# Changing a minibinder against a Cerasicoccus DUF4912 protein

The target is a DUF4912 domain-containing protein from Cerasicoccus.

Target sequence: MSSSQSRVDSGVQSDPDTLRRIAKVIDHEDFAIDLASEPHLMLLPVAPGRFHAHWVLDPITLNAGRHMMGVSVDALKLVLRAYVFAHDTQDYAQAQSSVDFPVDGLDNSGYFDLKDEPPFIGGVLGLINASGHFRPLLRGGFISLPQPAPPPPPVESQQNPP

Starting binder sequence: HKTLVDLVKDVLEGIPFKKYKDDPELFEFAKRTEKFNRERLAKFFKEKYGVSPKKVNKLFDKLKKEL

The two are predicted to dock like this:
């Protein structure tokens, strides 16, 4: 007879309402105050040669950039330009190279892959025309990307990215 | 639109913890990557939105348990 009582408590686990409540509290404190009203570009490293970027770009800045470039909207592309650096720096002019990723949307995010697994990157969201002229709209600062230790000599079936 | 919760989820899902779990060096690398993101997000949200770094770290802890 003690089939017991299973205590149905609480709710914290396996309870979608609890997870929703936690997310709602955190979102209310931060989201309702400020998140979507301030333009930004944020770079977040996730793996060697791979980062996540999130941006909020206001329409006035985008349209001013289009006007300054003097071409039709259909001729301009929004890109995330990743600058690659050999050393930690706060100066885009120190870049060894750059890579343009086509992007879209004023409030958007994505994952981006770089060849060669560079140790440092910076990011700028901007417009590019067919001639390759680039106009920066939003600067995302600079980050280190993680660098793995040299691997031991393994069997050859392994790849870093899936 | 994206929130702080969404950003933390995206970072945690993007770090290849499962892929690296059987290689201790790569798993430590994933853990360092998470630590770097905690610090960067805590700094960003403090500077731009006035969010406590403790709150950002608590969010990471809670969402990481769900993984």
């Amino acid at each position: 007879m003690s089939s017991s009582q299973s205590r149905v408590d609480s709710g914290v686990q396996s309870d979608p309402d609890t997870l929703r409540r936690i997310a709602k509290v955190i979102d209310h404190e931060d989201f309702a105050i400020d998140l979507a009203s301030e333009p930004h570009l944020m770079l977040l490293p996730v793996a060697p040669g791979r980062f996540h970027a999130h941006w909020v770009l206001d329409p006035i800045t985008l349209n001013a950039g289009r006007h300054m470039m003097g071409v039709s909207v259909d001729a301009l592309k929004l890109v995330l330009r990743a600058y690659v650096f050999a050393h930690d720096t706060q100066d885009y002019a120190q870049a060894q190279s750059s890579v343009d990723f086509p992007v879209d949307g004023l409030d958007n995010s994505g994952y981006f892959d770089l060849k060669d697994e560079p140790p440092f990157i910076g990011g700028v969201l901007g417009l590019i025309n067919a001639s390759g002229h680039f106009r920066p709209l939003l600067r995302g600062g600079f980050i280190s990307l993680p660098q793995p230790a040299p691997p031991p000599p393994p069997v050859e079936s392994q790849q870093n990215p899936p | 639109h994206k929130t702080l919760v969404d950003l933390v989820k995206d970072v945690l899902e993007g770090i290849p913890f499962k892929k690296y779990k059987d290689d201790p060096e790569l798993f430590e690398f994933a853990k360092r990557t998470e630590k770097f993101n905690r610090e960067r997000l805590a700094k960003f949200f403090k500077e731009k939105y006035g969010v406590s770094p403790k709150k950002v770290n608590k969010l990471f802890d809670k969402l990481k348990k769900e993984l």

All structures here are computer models, and every binding effect is predicted from them rather than measured.

## 1. H1R and N37H

Binder loop residue H1 grazes target D107, while N37 in helix 3 rests on target P45 and hydrogen-bonds to its backbone. How does H1R with N37H compare with the starting design, the initial baseline?

Prediction: The mutant is predicted to bind far worse and has no reliable modelled position on the target. A histidine ring may not reproduce asparagine's backbone bond, though either change could be responsible.

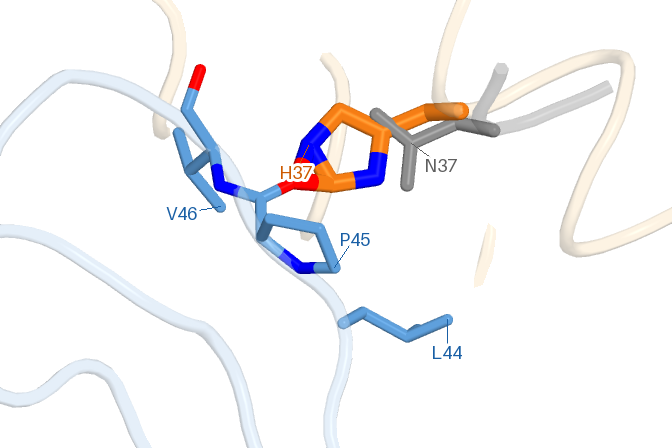
N37H beside target L44, P45 and V46, with the old side chain gray, the new one orange and target residues blue. Here and below, any dashes link polar atoms that lie close in one sampled model; the text follows the consensus of the predictions, so the two can differ.

## 2. V11W and L41F

Binder V11 in helix 1 touches target L44, and L41 in helix 3 touches target M42 and L44. What happens when both become aromatic?

Prediction: Predicted affinity decreases sharply, and the baseline stays. No trustworthy arrangement of the complex emerges. Two larger rings aimed at one patch plausibly overcrowd it.

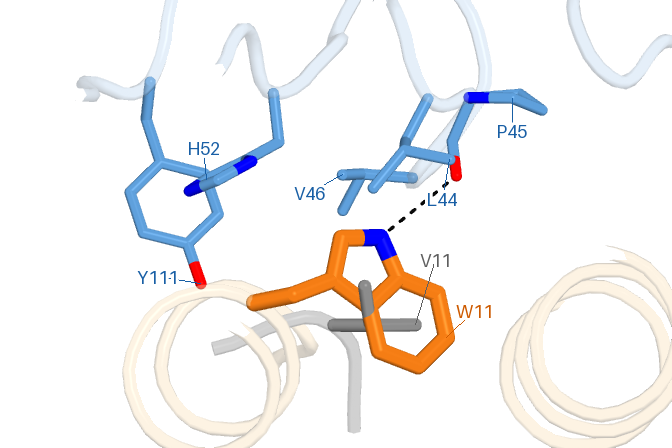
V11W with target L44, P45, V46, H52 and Y111.

## 3. V11R and F29W

Binder V11 meets target L44, while F29 in helix 3 lies against target P48, P146, Q147 and P148. What do V11R and F29W do together?

Prediction: The pair is computed to be strongly unfavorable and is dropped. The binder's placement becomes uncertain. Arginine may bury a charge against a hydrophobic surface, and tryptophan may be too bulky for the prolines.

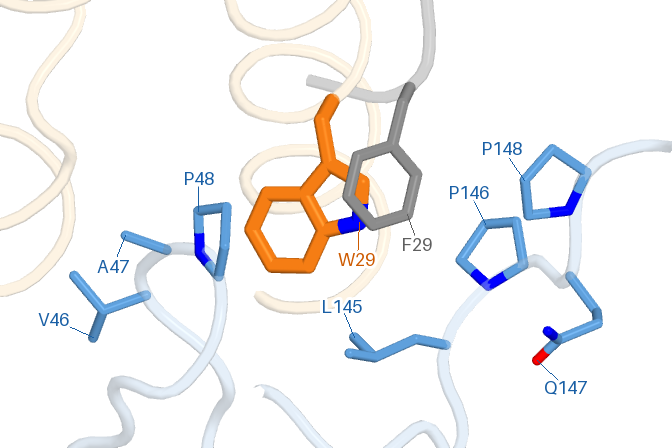
F29W with target V46 to P48 and L145 to P148.

## 4. Y20L and N37E

Binder Y20 in helix 2 only brushes target P48, and binder N37 bonds to the backbone of target P45. How does Y20L with N37E fare?

Prediction: The mutant scores far below the baseline and is discarded, with no dependable contacts to inspect. Glutamate cannot donate a hydrogen bond as asparagine does. Both mutants at position 37 suggest that the small amide matters, although each carries a second change.

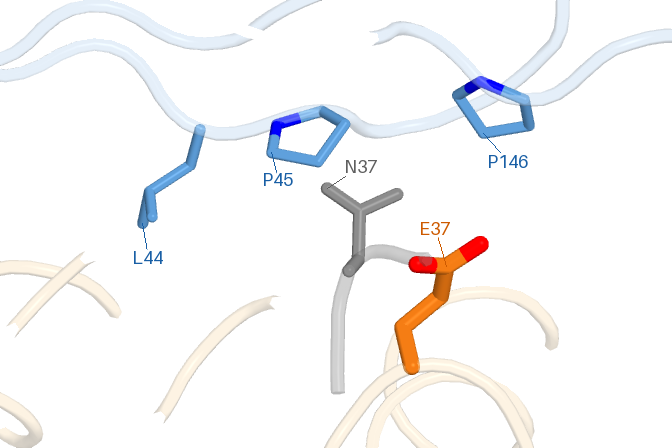
N37E with target L44, P45 and P146.

## 5. I15T

Binder I15 sits in a loop against target V46. What follows from putting threonine there?

Prediction: This change alone is expected to reduce affinity greatly, so I15 stays. The mutant cannot be placed with confidence. Threonine is smaller and more polar, so it probably weakens an important hydrophobic contact.

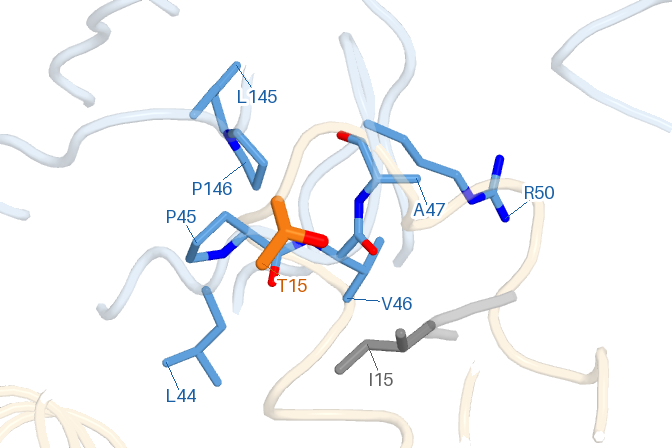
I15T, laid onto the baseline's pose, with nearby target residues including P45, V46 and A47.

## 6. H1K and D10L

Binder H1 lightly touches target D107. Binder D10 in helix 1 leans on and hydrogen-bonds to target H52, while its backbone bonds to target Y111. What is the effect of H1K with D10L?

Prediction: The mutant is predicted to bind worse and is not kept. K1 gains a salt bridge to target D34, and L10 retains the old contacts except the hydrogen bond to H52. Leucine may suit this partly polar site poorly, but its effect is not isolated.

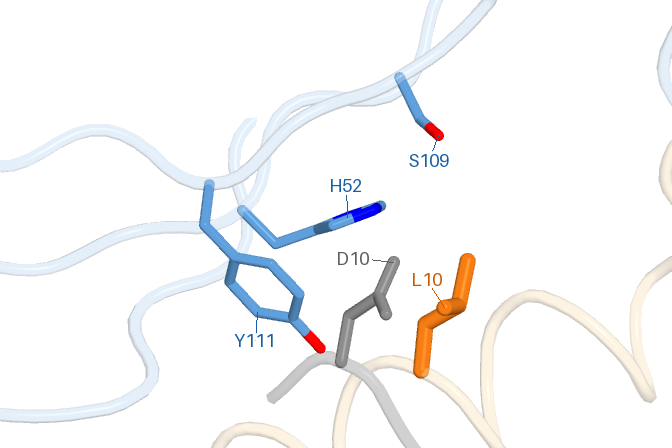
D10L with target H52, S109 and Y111.

## 7. K55I

Binder K55 in helix 4 forms a salt bridge with target E29. How does isoleucine compare?

Prediction: Predicted affinity is about the same, and K55 stays. I55 lies against target D30 and F31. Elsewhere, binder L7 gains contact with target L44, and binder D10 loses its bond to target H52. New packing may offset the lost polar contacts, or they may contribute little.

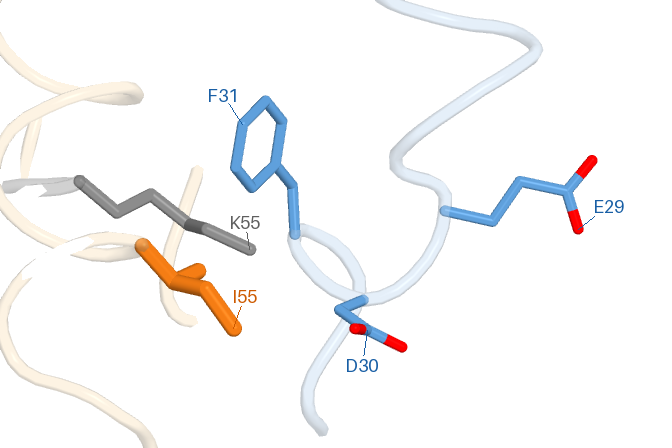
K55I with target E29, D30 and F31.

## 8. R40Y and Y49R

In binder helix 3, R40 bonds to the backbone of target L43 and G140 and touches target I143. Binder Y49 rests on target L35 and bonds to its backbone. What if arginine and tyrosine trade places?

Prediction: The exchange is computed to be favorable and becomes the baseline. Y40 covers target M42 and L44, while R49 hydrogen-bonds to target S37 and the backbone of target D34. Binder L7 also gains target M42 and L44, though some other contacts disappear. A ring on the hydrophobic strand and a hydrogen-bond donor by the polar loop both seem well matched, but neither earns the credit alone.

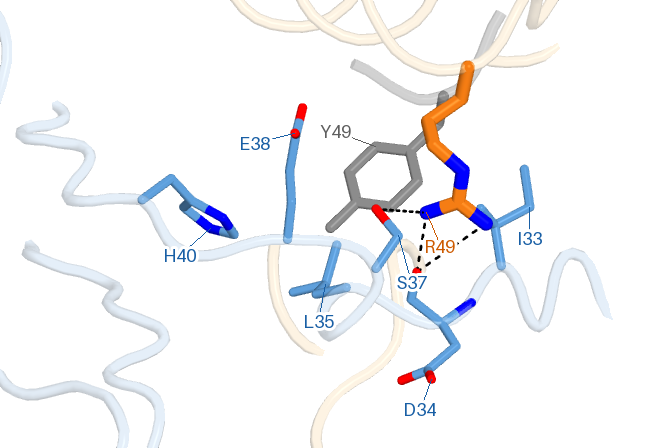
Y49R with target I33, D34, L35, S37, E38 and H40.

## 9. L7F and F27K

Binder L7 in helix 1 nestles among target L35, M42, L44 and H54, whereas F27 in helix 3 has no lasting target contact. Where does L7F with F27K land?

Prediction: It scores about level with the baseline, which stays. F7 keeps the same partners, but the binder shifts, gaining hydrogen bonds at its N-terminus while losing the backbone pairing between its K2 and target L35. The ring appears to be accommodated by rearrangement.

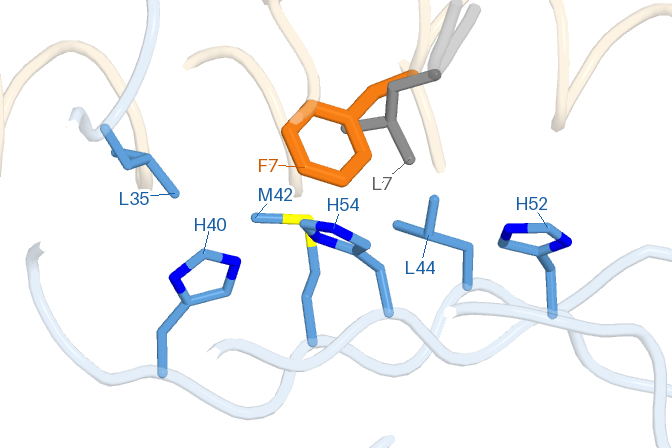
L7F with target L35, H40, M42, L44, H52 and H54.

## 10. I15V and R49V

Binder I15 contacts target V46, and binder R49 bonds to target D34 and S37. What does valine at both positions do?

Prediction: Predicted affinity decreases steeply, and neither change is kept. V15 still touches V46, while V49 meets target I33 and makes none of arginine's hydrogen bonds. Losing those may be costly, but given I15T, so may trimming position 15.

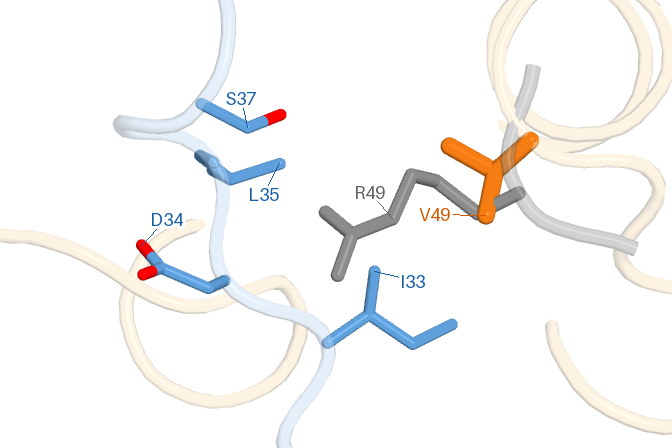
R49V with target I33, D34, L35 and S37.

## 11. E25K and F45L

In binder helix 3, E25 has no consistent target partner, and F45 presses against target I33 and L35. What comes of E25K with F45L?

Prediction: The mutant is predicted to bind better, and both changes carry forward. K25 only skims target P152, and L45 scarcely reaches target L35. Binder K2 gains a hydrogen bond to target H52, while binder T3 loses target I33. These contacts do not clearly explain the gain.

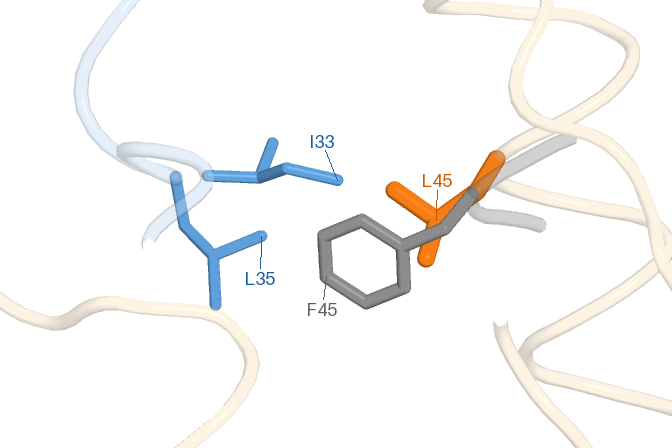
F45L with target I33 and L35.

## 12. F29M

Binder F29 now spans target A47, P48, P146, Q147 and P148. How does methionine fare in its place?

Prediction: F29M is expected to enhance affinity and joins the baseline. M29 keeps all those partners except A47. With no contact added, a plausible reason is that a flexible hydrophobic chain fits the proline-rich surface more comfortably than a rigid ring.

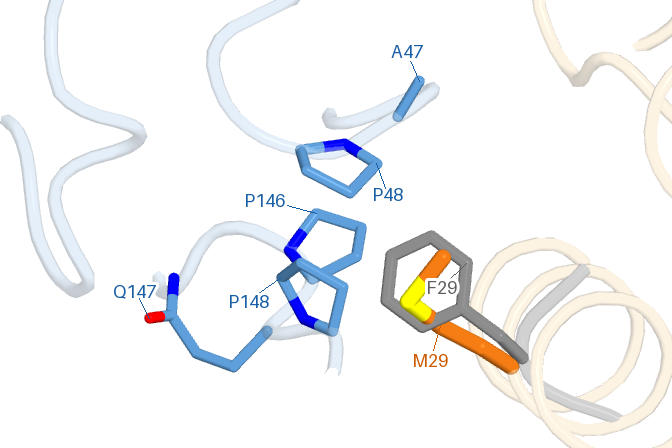
F29M with target A47, P48, P146, Q147 and P148.

## 13. K2H and Y40R

Binder loop residue K2 pairs backbones with target L35, touches target H54 and bonds to target S109. Binder Y40 covers target M42 and L44. What results from K2H with Y40R?

Prediction: The pair is computed to be roughly neutral and is not adopted. H2 keeps the backbone pairing and bonds to target N108 instead of S109. R40 regains its bond to target L43, so position 40 seems to have two workable arrangements, unless the changes offset each other.

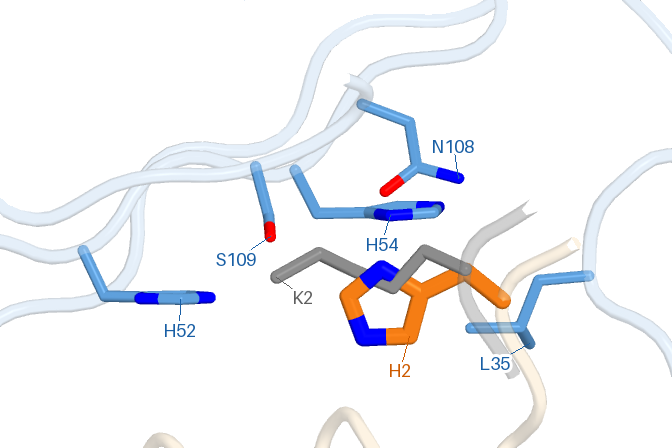
K2H with target L35, H52, H54, N108 and S109.

## 14. K2M and L4A

Binder K2 bonds to target L35 and S109, while L4 in helix 1 lies on target I33 and pairs with its backbone. How do K2M and L4A compare?

Prediction: Predicted affinity hardly moves, and the baseline stands. Both backbone pairings survive, although the S109 bond and the side-chain packing of position 4 on I33 go. This stretch may depend mostly on its backbone, though new bonds elsewhere to target H52 and Y111 could compensate.

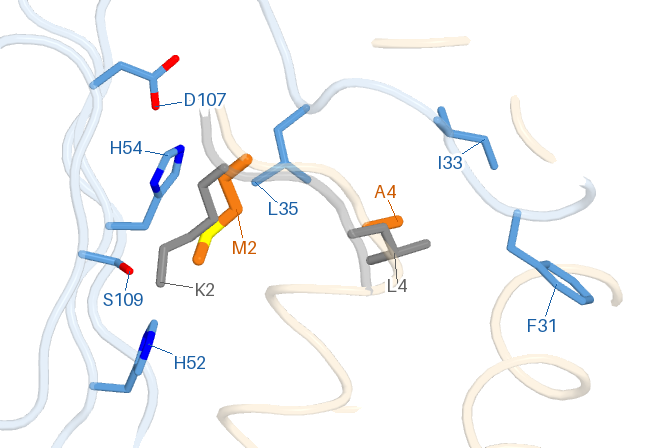
K2M and L4A with target residues including I33, L35, H54 and S109.

## 15. D10E and E13I

In binder helix 1, D10 touches target H52 and bonds through its backbone to target Y111, which binder E13 just grazes. What do D10E and E13I bring?

Prediction: The mutant is predicted to bind about as well as the baseline, which remains. E10 adds a hydrogen bond to Y111, and I13 stays marginal. The added bond may do little more than replace one with water.

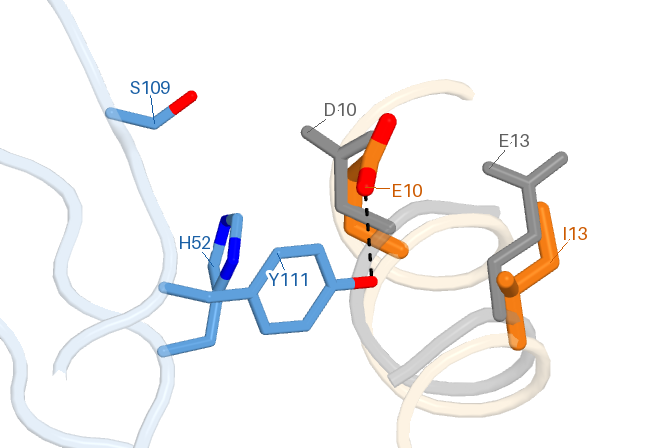
D10E and E13I with target H52, S109 and Y111.

## 16. E13M and F44M

Binder E13 sits at the fringe of target Y111, and F44 in helix 3 contacts target H40 and M42. What if both become methionine?

Prediction: The mutant scores close to the baseline and is set aside. M13 reaches target P16 and L19, but M44 loses H40, and binder Y40 and L41 lose M42. Gains in one region may cancel losses in the other.

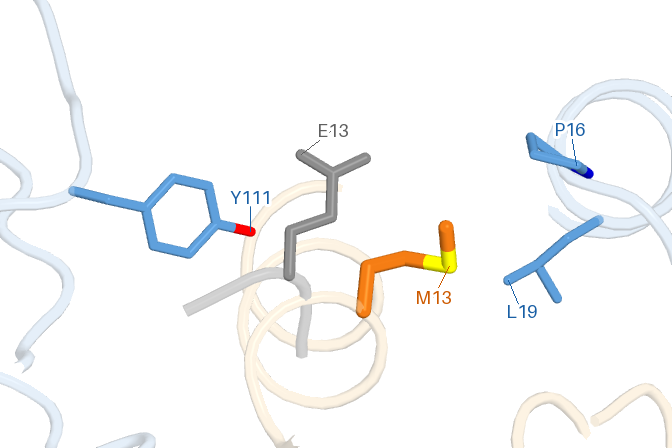
E13M with target P16, L19 and Y111.

## 17. D10E and E66Y

Binder D10 contacts target H52 and Y111, while E66 in helix 4 makes no regular target contact. What is expected of D10E with E66Y?

Prediction: Computed affinity is essentially unchanged, so the baseline holds. E10 hydrogen-bonds to H52, Y66 meets target R21, and the backbone of binder G14 bonds to Y111. These additions may be too exposed to matter much.

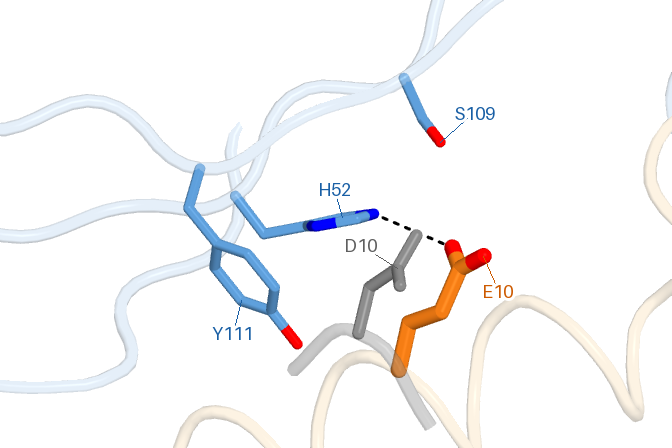
D10E with target H52, S109 and Y111.

## What this target wants from a binder

The best design is mutant 12, carrying E25K, F29M, R40Y, F45L and Y49R. It is predicted to bind far better than the start, with a confidently modelled interface.

Final binder sequence: HKTLVDLVKDVLEGIPFKKYKDDPKLFEMAKRTEKFNREYLAKFLKEKRGVSPKKVNKLFDKLKKEL

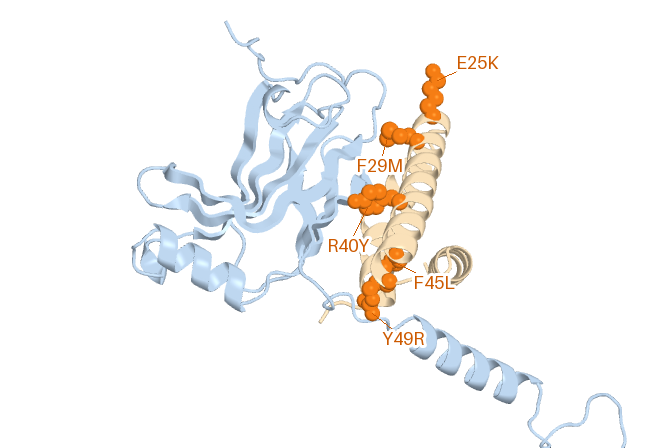
The final complex, with the target pale blue, the binder pale orange and side chains that differ from the start as orange spheres.

The predictions favor hydrophobic side chains of moderate size along the target strand from M42 to V46, supplied by binder L7, V11, I15 and L41, with binder N37 bonding to that strand's backbone. Single changes give the clearest support to isoleucine over threonine at binder position 15, and to methionine over phenylalanine at 29, against the target's prolines.

Paired changes favor binder R49, a hydrogen-bond donor beside target D34 and S37, together with Y40, although arginine also appears workable at 40. Binder K25 and L45 are likewise favored as a pair. Binder positions 2 and 4 hold the target through their backbones and tolerate other side chains, while position 10 accepts either acidic residue.

The predictions argue against shrinking binder I15 and, less certainly because the changes come in pairs, against replacing N37, adding bulk or charge at 11, enlarging L41, or placing leucine at 10 or valine at 49. Extra peripheral contacts bring no clear predicted gain.